# Side-chain recognition between an antibody Fv and a CBS-domain protein

The starting design is an antibody Fv of 225 residues, modelled against a signal transduction protein with CBS domains from Pseudomonadota. All structures and binding effects described here are computed predictions, and none is an experimental result.

Target sequence: MSKPAVSELILHRSPIVMRDTATVLEACKIMQKHRIGAIIVVDEEKRPVGIFTGRDAVNRVLAKGLDGRRTLLSAVMTAKPDCVSPDWVTLDALRQMSDCGYRHLPVVKDGKIVGLVSRGDFRLMDQVRLDEETGYWERI

Starting design: VH: EVQLVESGGGLVQPGGSLRLSCAASGFSYSVFSYHWVRQAPGKGLEWVASISLRNGDIYYADSVKGRFTISADTSKNTAYLQMNSLRAEDTAVYYCARDGFTGSLEYWGQGTLVTVSS VL: DIQMTQSPSSLSASVGDRVTITCRASQSITNRLAWYQQKPGKAPKLLIYSATSLQSGVPSRFSGSRSGTDFTLTISSLQPEDFATYYCQQYREEPYTFGQGTKVEIK

The predicted pose of the binder on its target:
């Protein structure tokens, strides 16, 4: 079985983008509506400038007592996140997330955002690989 | 379209001062950092300083700490490097660069020459 | 500070050759390594970021790889426009640091 690439995790999905001048409240409403945990933050020319996550909303906004109606994404986003490319092996991306404590990684190709992976994306891939490596059902 | 144009280089005596400017165009505004990188004649690249436009964080190489001051004026889309107490070893082409989403130096100016000589 | 040890300092090659340049970090930098190309009288140009990711507009004959703290830039088939000096650079933590450079010359 070939090792899957990050491109397979992002194949039919585009990340949701929001302007860096958008408010935290607006971003949280979008994350709630679309049931997503992260958005890509862009500038006026739609170039990526950061990532904002539900974890950021808790740690950098609510826990700091900031007003989400007035706090801009540019103030609380991660501006220079670690990135991966579509040709990374998925287990390597998951390992980087675990080692660095990230729950989301932007996927970049040719200087453009082409996707966004989350830890939840790997649960099915991890389970398939675990079943292959252990032969679990054969040993019961 | 992003462009960076450095200016303010020239000949100066040891102990003198110069102020370099980096005029940026093609940005609407940015949360990323300006960087100064220098290259002595015939030598490699040396990172000098950076300033983040997101939060104002500033960093210097040890070789320039206490003598050089980086700043930015967002209303003019311009970064500056104030160079005081110049030494012969500060002679170099000074490049302005900008990082981006990945943190690497994506954009570079063409450089301005600073010569420190008696 | 993180030291970047780059080798070789220079090499001679012919058009069509496979060229390999290496860079070693004195400590872990994760994948925060970039490769730059510089031609005489010109500013550096970003080729590779995040150790292995190709910058927009850079030909696919350029590639980067990582093994621990060892990083490699490879040019699979050298072209006339590739004769230049190449630098690695860590951007994991300030002060950012460059390798010493590798000059690629015509044989």
């Amino acid at each position: 079985m070939s090792k899957p690439a990050v491109s397979e995790l992002i194949l039919h999905r585009s990340p949701i983008v929001m302007r860096d001048t958008a408010t935290v409240l607006e971003a949280c409403k979008i994350m709630q509506k679309h049931r997503i945990g992260a958005i890509i933050v862009v500038d006026e020319e739609k170039r990526p400038v950061g990532i904002f996550t539900g974890r950021d909303a808790v740690n950098r906004v609510l826990a700091k007592g900031l007003d989400g109606r007035r706090t801009l994404l540019s103030a609380v986003m991660t501006a220079k996140p670690d990135c991966v490319s579509p040709d990374w092996v998925t287990l390597d991306a998951l390992r980087q997330m675990s080692d660095c404590g990230y729950r989301h990684l932007p996927v970049v190709k040719d200087g453009k955002i082409v996707g966004l992976v989350s830890r939840g994306d790997f649960r099915l891939m991890d389970q398939v690989r675990l079943d292959e490596e252990t032969g679990y059902w054969e040993r019961i | 379209e992003v462009q960076l144009v450095e200016s303010g280089g020239g000949l100066v005596q040891p102990g003198g001062s110069l102020r370099l400017s980096c005029a940026a165009s093609g940005f609407s505004y940015s949360v990323f950092s300006y960087h100064w990188v220098r290259q002595a004649p015939g030598k490699g690249l040396e990172w000098v300083a950076s300033i983040s436009l997101r939060n104002g964080d500033i960093y210097y190489a040890d070789s320039v700490k206490g003598r050089f001051t980086i700043s930015a004026d967002t209303s003019k889309n311009t970064a500056y490097l104030q160079m005081n107490s110049l030494r012969a070893e500060d002679t170099a082409v000074y490049y302005c660069a900008r990082d981006g989403f990945t943190g690497s130096l994506e954009y570079w100016g063409q450089g301005t020459l600073v010569t420190v000589s008696s | 500070d993180i030291q970047m040890t780059q080798s070789p300092s220079s090499l001679s090659a012919s058009v069509g050759d496979r060229v390999t340049i290496t860079c070693r970090a004195s400590q872990s930098i994760t994948n925060r390594l970039a490769w730059y190309q510089q031609k005489p009288g010109k500013a550096p140009k970003l080729l590779i970021y995040s150790a292995t990711s190709l910058q927009s507009g850079v030909p696919s004959r350029f590639s980067g790889s990582r093994s621990g703290t060892d990083f490699t830039l490879t040019i699979s088939s050298l072209q006339p426009e590739d004769f230049a000096t190449y630098y690695c650079q860590q951007y994991r933590e300030e002060p950012y640091t460059f390798g010493q450079g590798t000059k690629v010359e015509i044989k």

Numbering runs sequentially along each chain rather than following an antibody scheme. HC marks the heavy chain and LC the light chain, and residues without either prefix belong to the target.

The Fv sits across a surface of strands and loops. From CDR-H3, HC F101 lies among P48, V49, G50, P81, C83, P106, V108 and I113, while HC D99 forms a salt bridge with K80. In CDR-H1, HC S33 hydrogen bonds to the same lysine, HC F32 rests against V49, A79 and K80, and HC V31 meets V49 and M77. HC S28 and HC Y29 reach E44 and D20, respectively.

On the light-chain side, LC R32 pairs with D82 and hydrogen bonds to the K80 backbone. LC N31 bonds to the C83 backbone and leans on W88, and LC S56 touches D110. Each mutant is built on the current lead and compared with it, beginning with this design.

## HC F32I and HC F101L

With HC F32I and HC F101L together, predicted affinity decreases. Both substitutions exchange an aromatic ring for a branched aliphatic group, one beside V49, A79 and K80 and the other in the patch around P48 and V108. The mutant cannot be placed reliably on the target, so its contacts are unknown. Both positions stay hydrophobic, which suggests that shape or ring area matters, although the loss cannot be assigned to either one. The starting design remains the lead.

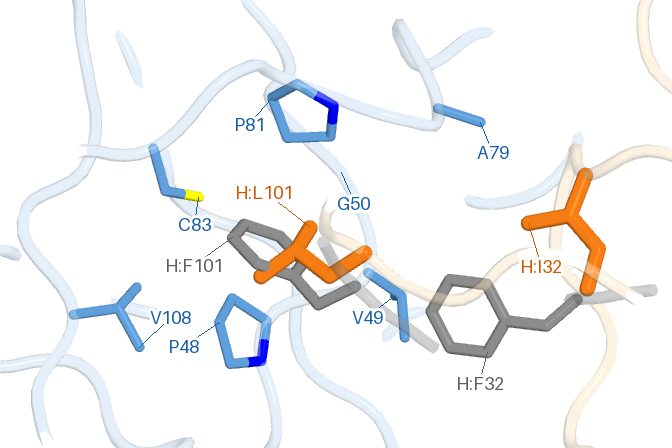
HC F32I and HC F101L are shown with P48, V49, A79 and V108, with old side chains in gray, new ones in orange and target residues in blue. Throughout, dashed lines are the polar contacts of just the one model drawn; some don't hold up in repeat predictions, and the text doesn't count them.

## HC Y29N

The HC Y29N mutant is superior by the score. The tyrosine in CDR-H1 lies against D20, whereas the asparagine meets the loop residue D43, and neighboring HC S28 gains a contact with E45. A small polar amide may suit this acidic edge better than a bulky ring, perhaps by letting the CDR settle alongside the target loop. The mutant becomes the current lead.

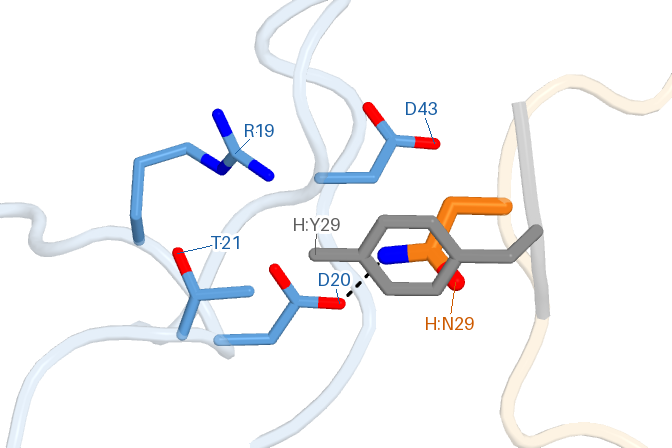
HC Y29N is shown with R19, D20, T21 and D43.

## HC F32V

Predicted affinity decreases sharply with HC F32V. The phenylalanine spans V49, A79 and K80, linking a target strand to an adjacent loop, and with valine the model finds no dependable binding arrangement. Valine is short and branches close to the backbone, so it probably cannot cover the same surface. This single substitution shows that the position is sensitive in its own right, and the lead keeps HC F32.

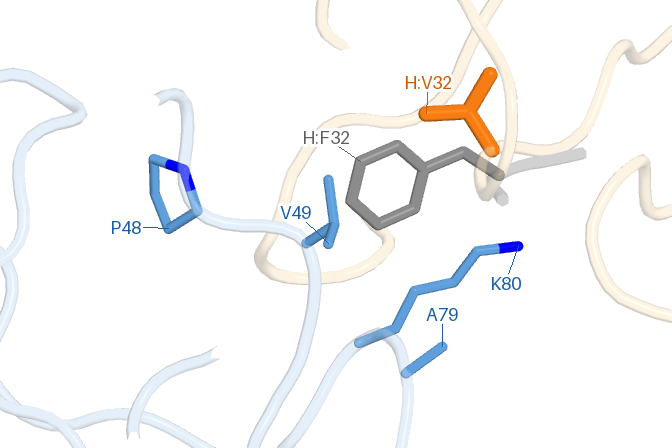
HC F32V is shown with P48, V49, A79 and K80.

## HC D99Y

HC D99Y gives a mutant that is far inferior by the score. The aspartate in CDR-H3 lies against K80 and forms a salt bridge with it, while the placement of the tyrosine mutant is uncertain. Tyrosine removes the negative charge and adds considerable bulk. A lysine surrounded by binder residues loses some of its access to water, so it plausibly needs a countercharge nearby. The substitution is discarded.

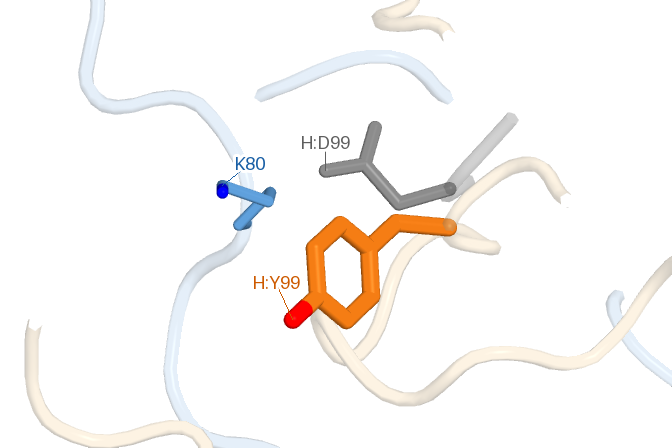
HC D99Y is shown with K80.

## HC S33V and LC Y96F

Combining HC S33V with LC Y96F causes a large decrease in predicted affinity. Each substitution removes a hydroxyl group. That of HC S33 hydrogen bonds to K80, whereas LC Y96, in CDR-L3, has no consistent contact with the target. The mutant yields no trustworthy model of the complex. Losing a polar partner for K80 is the more direct explanation, but LC Y96 could support the surrounding loops, and the pair does not separate these effects. Neither is retained.

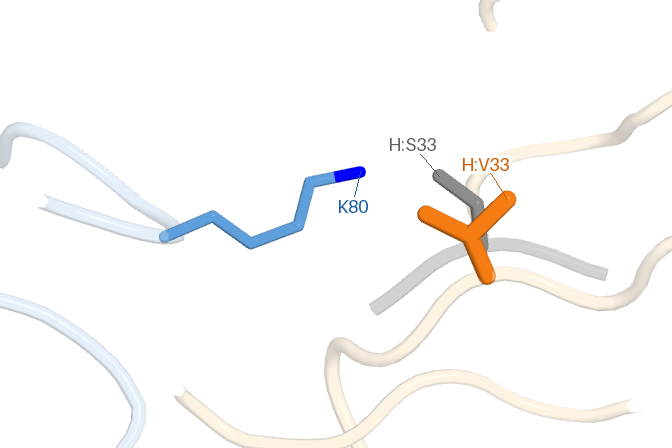
HC S33V is shown with K80.

## HC F101Y and LC T30L

The mutant carrying HC F101Y and LC T30L is markedly inferior by the score. In the current lead, HC F101 occupies its largely nonpolar patch and LC T30, in CDR-L1, touches the helix residue C100. No binding mode is well supported after the change. A hydroxyl on the ring could be hard to accommodate, and leucine could crowd the helix, so either substitution might be responsible. The lead is unchanged.

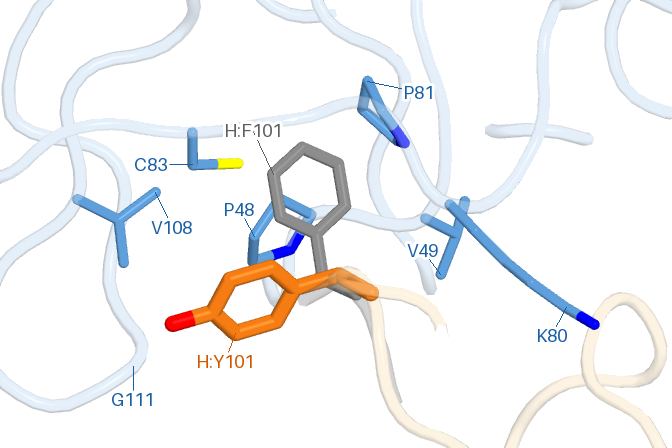
HC F101Y is shown with P48, V49, P81, C83 and V108.

## LC T30S

LC T30S leaves predicted affinity essentially unchanged. Threonine rests against C100, while serine, which lacks the methyl group, instead hydrogen bonds to D82 and Q96. The exchange appears to be roughly even, as is common when new hydrogen bonds merely replace those made to water. Either small hydroxyl side chain seems acceptable here, and the lead keeps its threonine.

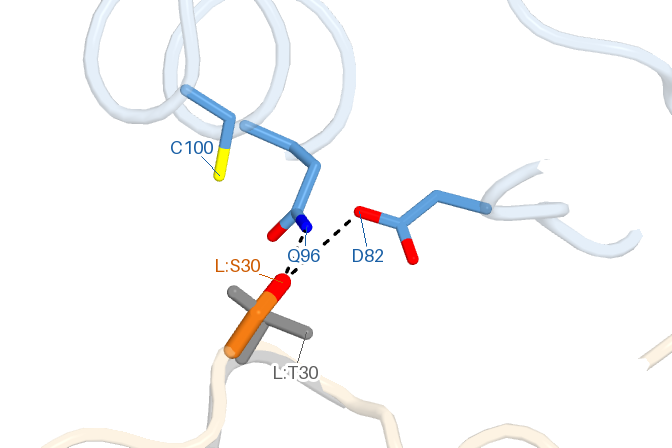
LC T30S is shown with D82, Q96 and C100.

## LC S50N and LC E93R

Predicted affinity increases when LC S50N and LC E93R are introduced together. In CDR-L2, serine and asparagine alike only graze C83, and in CDR-L3 neither glutamate nor arginine holds a stable contact with the target. Elsewhere, HC S28 loses its contact with E45 and LC S56 its contact with D110.

The contacts therefore do not explain the gain. The charge reversal might improve long-range attraction to acidic residues such as D82, but neither substitution is tested alone. Both are carried forward into the new lead.

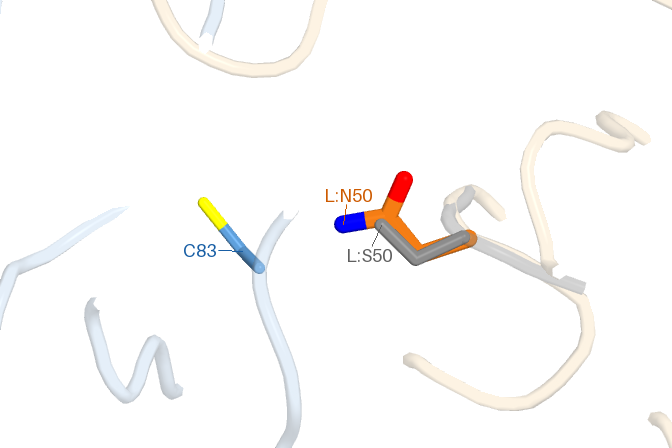
LC S50N is shown with C83.

## HC F101D

With HC F101D, predicted affinity decreases steeply. The phenylalanine of the current lead contacts P48, V49, G50, P81, C83, P106 and I113, and the aspartate mutant has no credible position on the target. A short carboxylate would leave much of this surface uncovered, and it would have to shed water with no compensating charge among those residues. The lead stands.

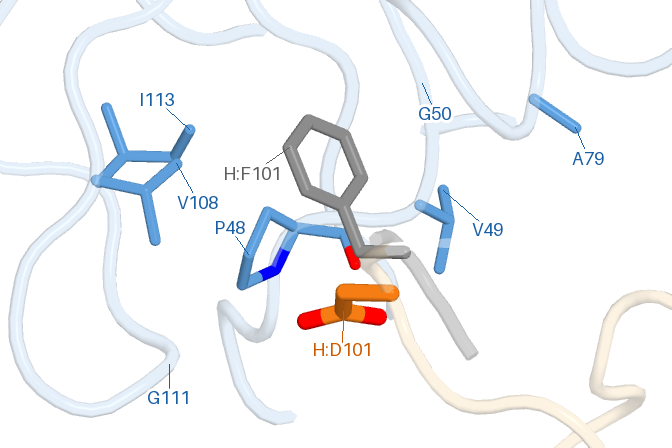
HC F101D is shown with P48, V49, G50, V108 and I113, with the mutant laid onto the earlier design's pose.

## HC F101H

HC F101H is greatly inferior by the score. Histidine preserves a flat aromatic ring, yet the model cannot settle on how this mutant binds. Imidazole is smaller than a phenyl ring, and its nitrogens seek hydrogen-bond partners that the proline, valine and isoleucine side chains of the patch cannot supply. Aromatic character alone appears insufficient, and histidine is not adopted.

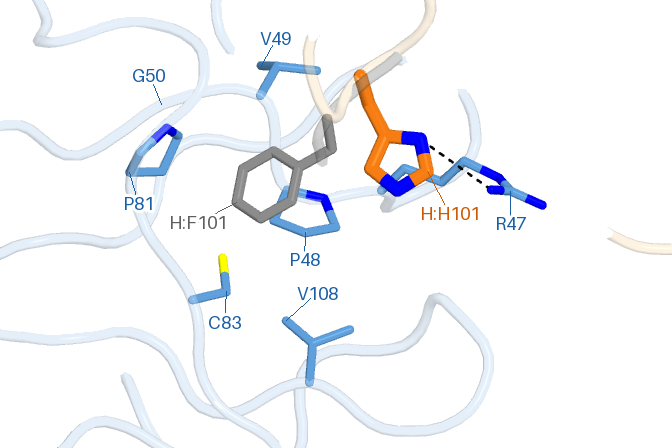
HC F101H is shown with P48, V49, G50, P81, C83 and V108.

## HC F101Y

On its own, HC F101Y produces a large decrease in predicted affinity. The only addition is a hydroxyl at the tip of the ring, but the close fit between P48, P81 and I113 gives way to an unresolved binding mode. The hydroxyl probably either collides with the target or is buried without a partner. This substitution could thus account for the earlier result with LC T30L, whose own effect remains unknown. Phenylalanine stays in the lead.

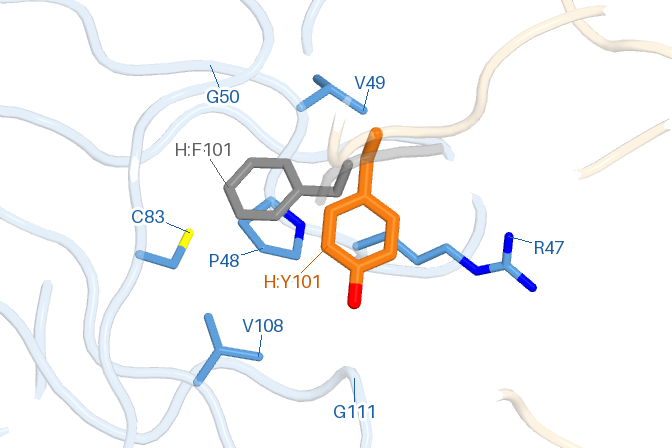
HC F101Y is shown with P48, V49, G50, C83, V108 and G111.

## HC F32L and LC R92N

Pairing HC F32L with LC R92N makes the design far inferior by the score. In the current lead, HC F32 covers V49, A79 and K80, and LC R92 of CDR-L3 forms a salt bridge with D82. The mutant, which lacks both the ring and the charge, cannot be positioned with any certainty. The result agrees with the other aliphatic replacements of HC F32, but the missing ion pair could also contribute. Both substitutions are dropped.

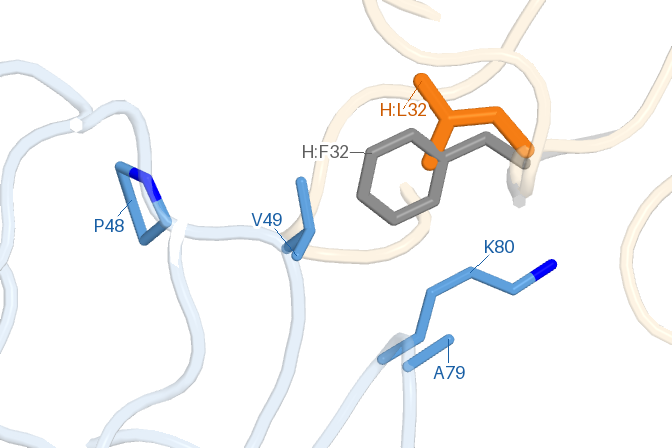
HC F32L is shown with P48, V49, A79 and K80, with the mutant laid onto the earlier design's pose.

## HC F101W

Predicted affinity decreases with HC F101W, though less severely than with aspartate, histidine or tyrosine. The indole keeps contact with P48 and meets V108 and G111, but it loses V49, G50, P81, C83, P106 and I113. HC F32 also loses A79 and K80, while HC S28 gains a hydrogen bond to E44.

Tryptophan seems hydrophobic enough to remain on the patch but too large to seat as phenylalanine does, and the poor fit appears to disturb the neighboring CDR-H1 contacts. The current lead is kept.

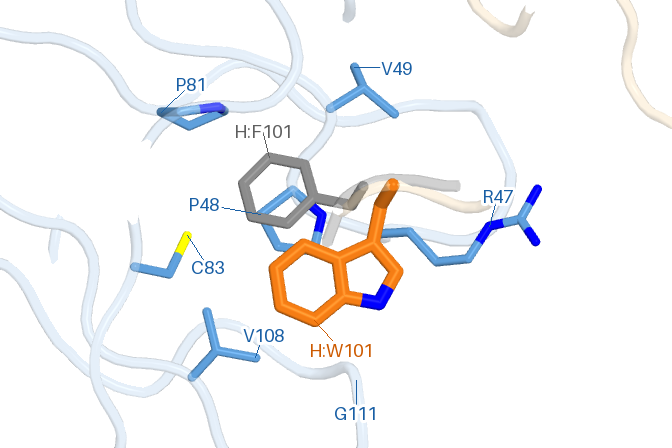
HC F101W is shown with P48, V49, P81, C83, V108 and G111.

## HC R54I and LC R32K

HC R54I and LC R32K together bring a pronounced decrease in predicted affinity. HC R54, in CDR-H2, hydrogen bonds to the A75 backbone, and LC R32 both bonds to the K80 backbone and forms a salt bridge with D82. No reliable complex emerges for the mutant. An isoleucine side chain cannot hydrogen bond, and lysine keeps the charge but lacks the broad guanidinium group that readily bridges two partners. Either loss could matter, and neither substitution is carried forward.

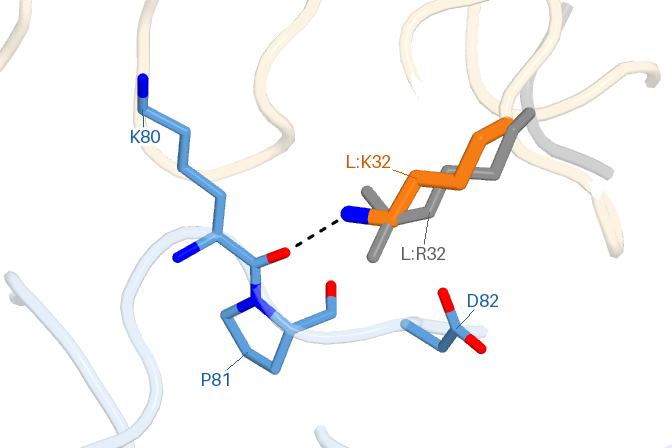
LC R32K is shown with K80, P81 and D82.

## HC R54Q

The single substitution HC R54Q is superior by the score. Where arginine hydrogen bonds to the backbone of A75, glutamine bonds to the backbones of S74 and M77, at the point where a target helix passes into a loop. A positive charge is evidently not required. The shorter amide, which can both donate and accept hydrogen bonds, may better match these backbone groups, a role that isoleucine could not fill. This mutant becomes the lead.

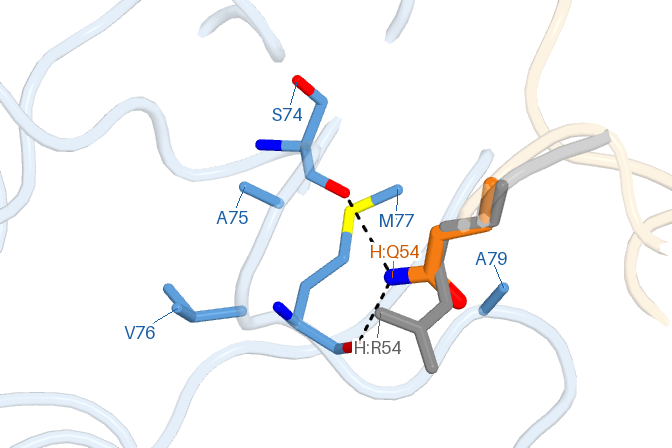
HC R54Q is shown with S74, A75, V76, M77 and A79.

## The resulting design

The best design overall carries HC Y29N, HC R54Q, LC S50N and LC E93R. Its predicted affinity is much higher than that of the starting design, although the modelled interface is only moderately certain.

Final design: VH: EVQLVESGGGLVQPGGSLRLSCAASGFSNSVFSYHWVRQAPGKGLEWVASISLQNGDIYYADSVKGRFTISADTSKNTAYLQMNSLRAEDTAVYYCARDGFTGSLEYWGQGTLVTVSS VL: DIQMTQSPSSLSASVGDRVTITCRASQSITNRLAWYQQKPGKAPKLLIYNATSLQSGVPSRFSGSRSGTDFTLTISSLQPEDFATYYCQQYRREPYTFGQGTKVEIK

The central contacts of the starting design persist. In addition, HC S28 hydrogen bonds to R47, LC Y49 of the framework bonds to the G111 backbone, and LC R32 reaches the backbone of P81 as well as K80. Of the four substituted residues, only HC Q54 is among the main contacts in this model.

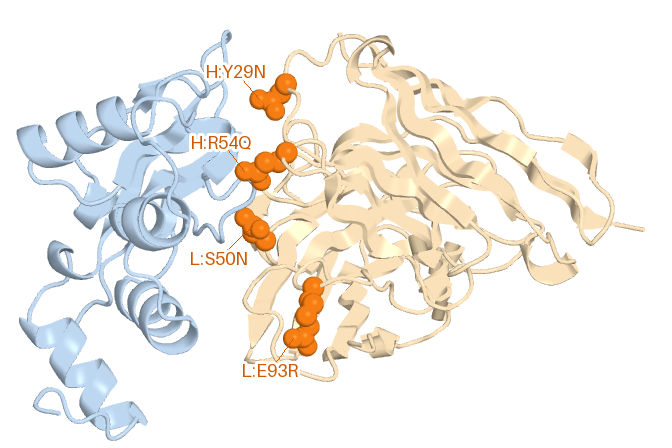
The whole final complex is shown with the target in pale blue, the binder in pale orange and the side chains that differ from the start as orange spheres.

## What this target wants from a binder

The predictions favor a nonpolar center held by two phenylalanines. HC F101 fits the patch of P48, V49, G50, P81, C83, P106, V108 and I113, where charged, polar and larger side chains all fare worse. HC F32 covers V49, A79 and K80, and every mutant with an aliphatic residue there is inferior, although only valine is tested alone.

Beside this center, the models favor complementing the two charges of the K80 to C83 loop. K80 takes the carboxylate of HC D99 and the hydroxyl of HC S33, while D82 takes LC R32 and LC R92. The evidence is most direct for HC D99, since the other three are changed only in pairs.

At the rim, the predictions favor neutral amides: glutamine at HC 54 for the backbone of S74 and M77, and asparagine at HC 29 near the acidic edge. LC 30 accepts serine or threonine, and LC N50 with LC R93 is favored as a pair, for reasons the contacts leave open. The changes to avoid are those that reshape either phenylalanine or strip K80 and D82 of their partners.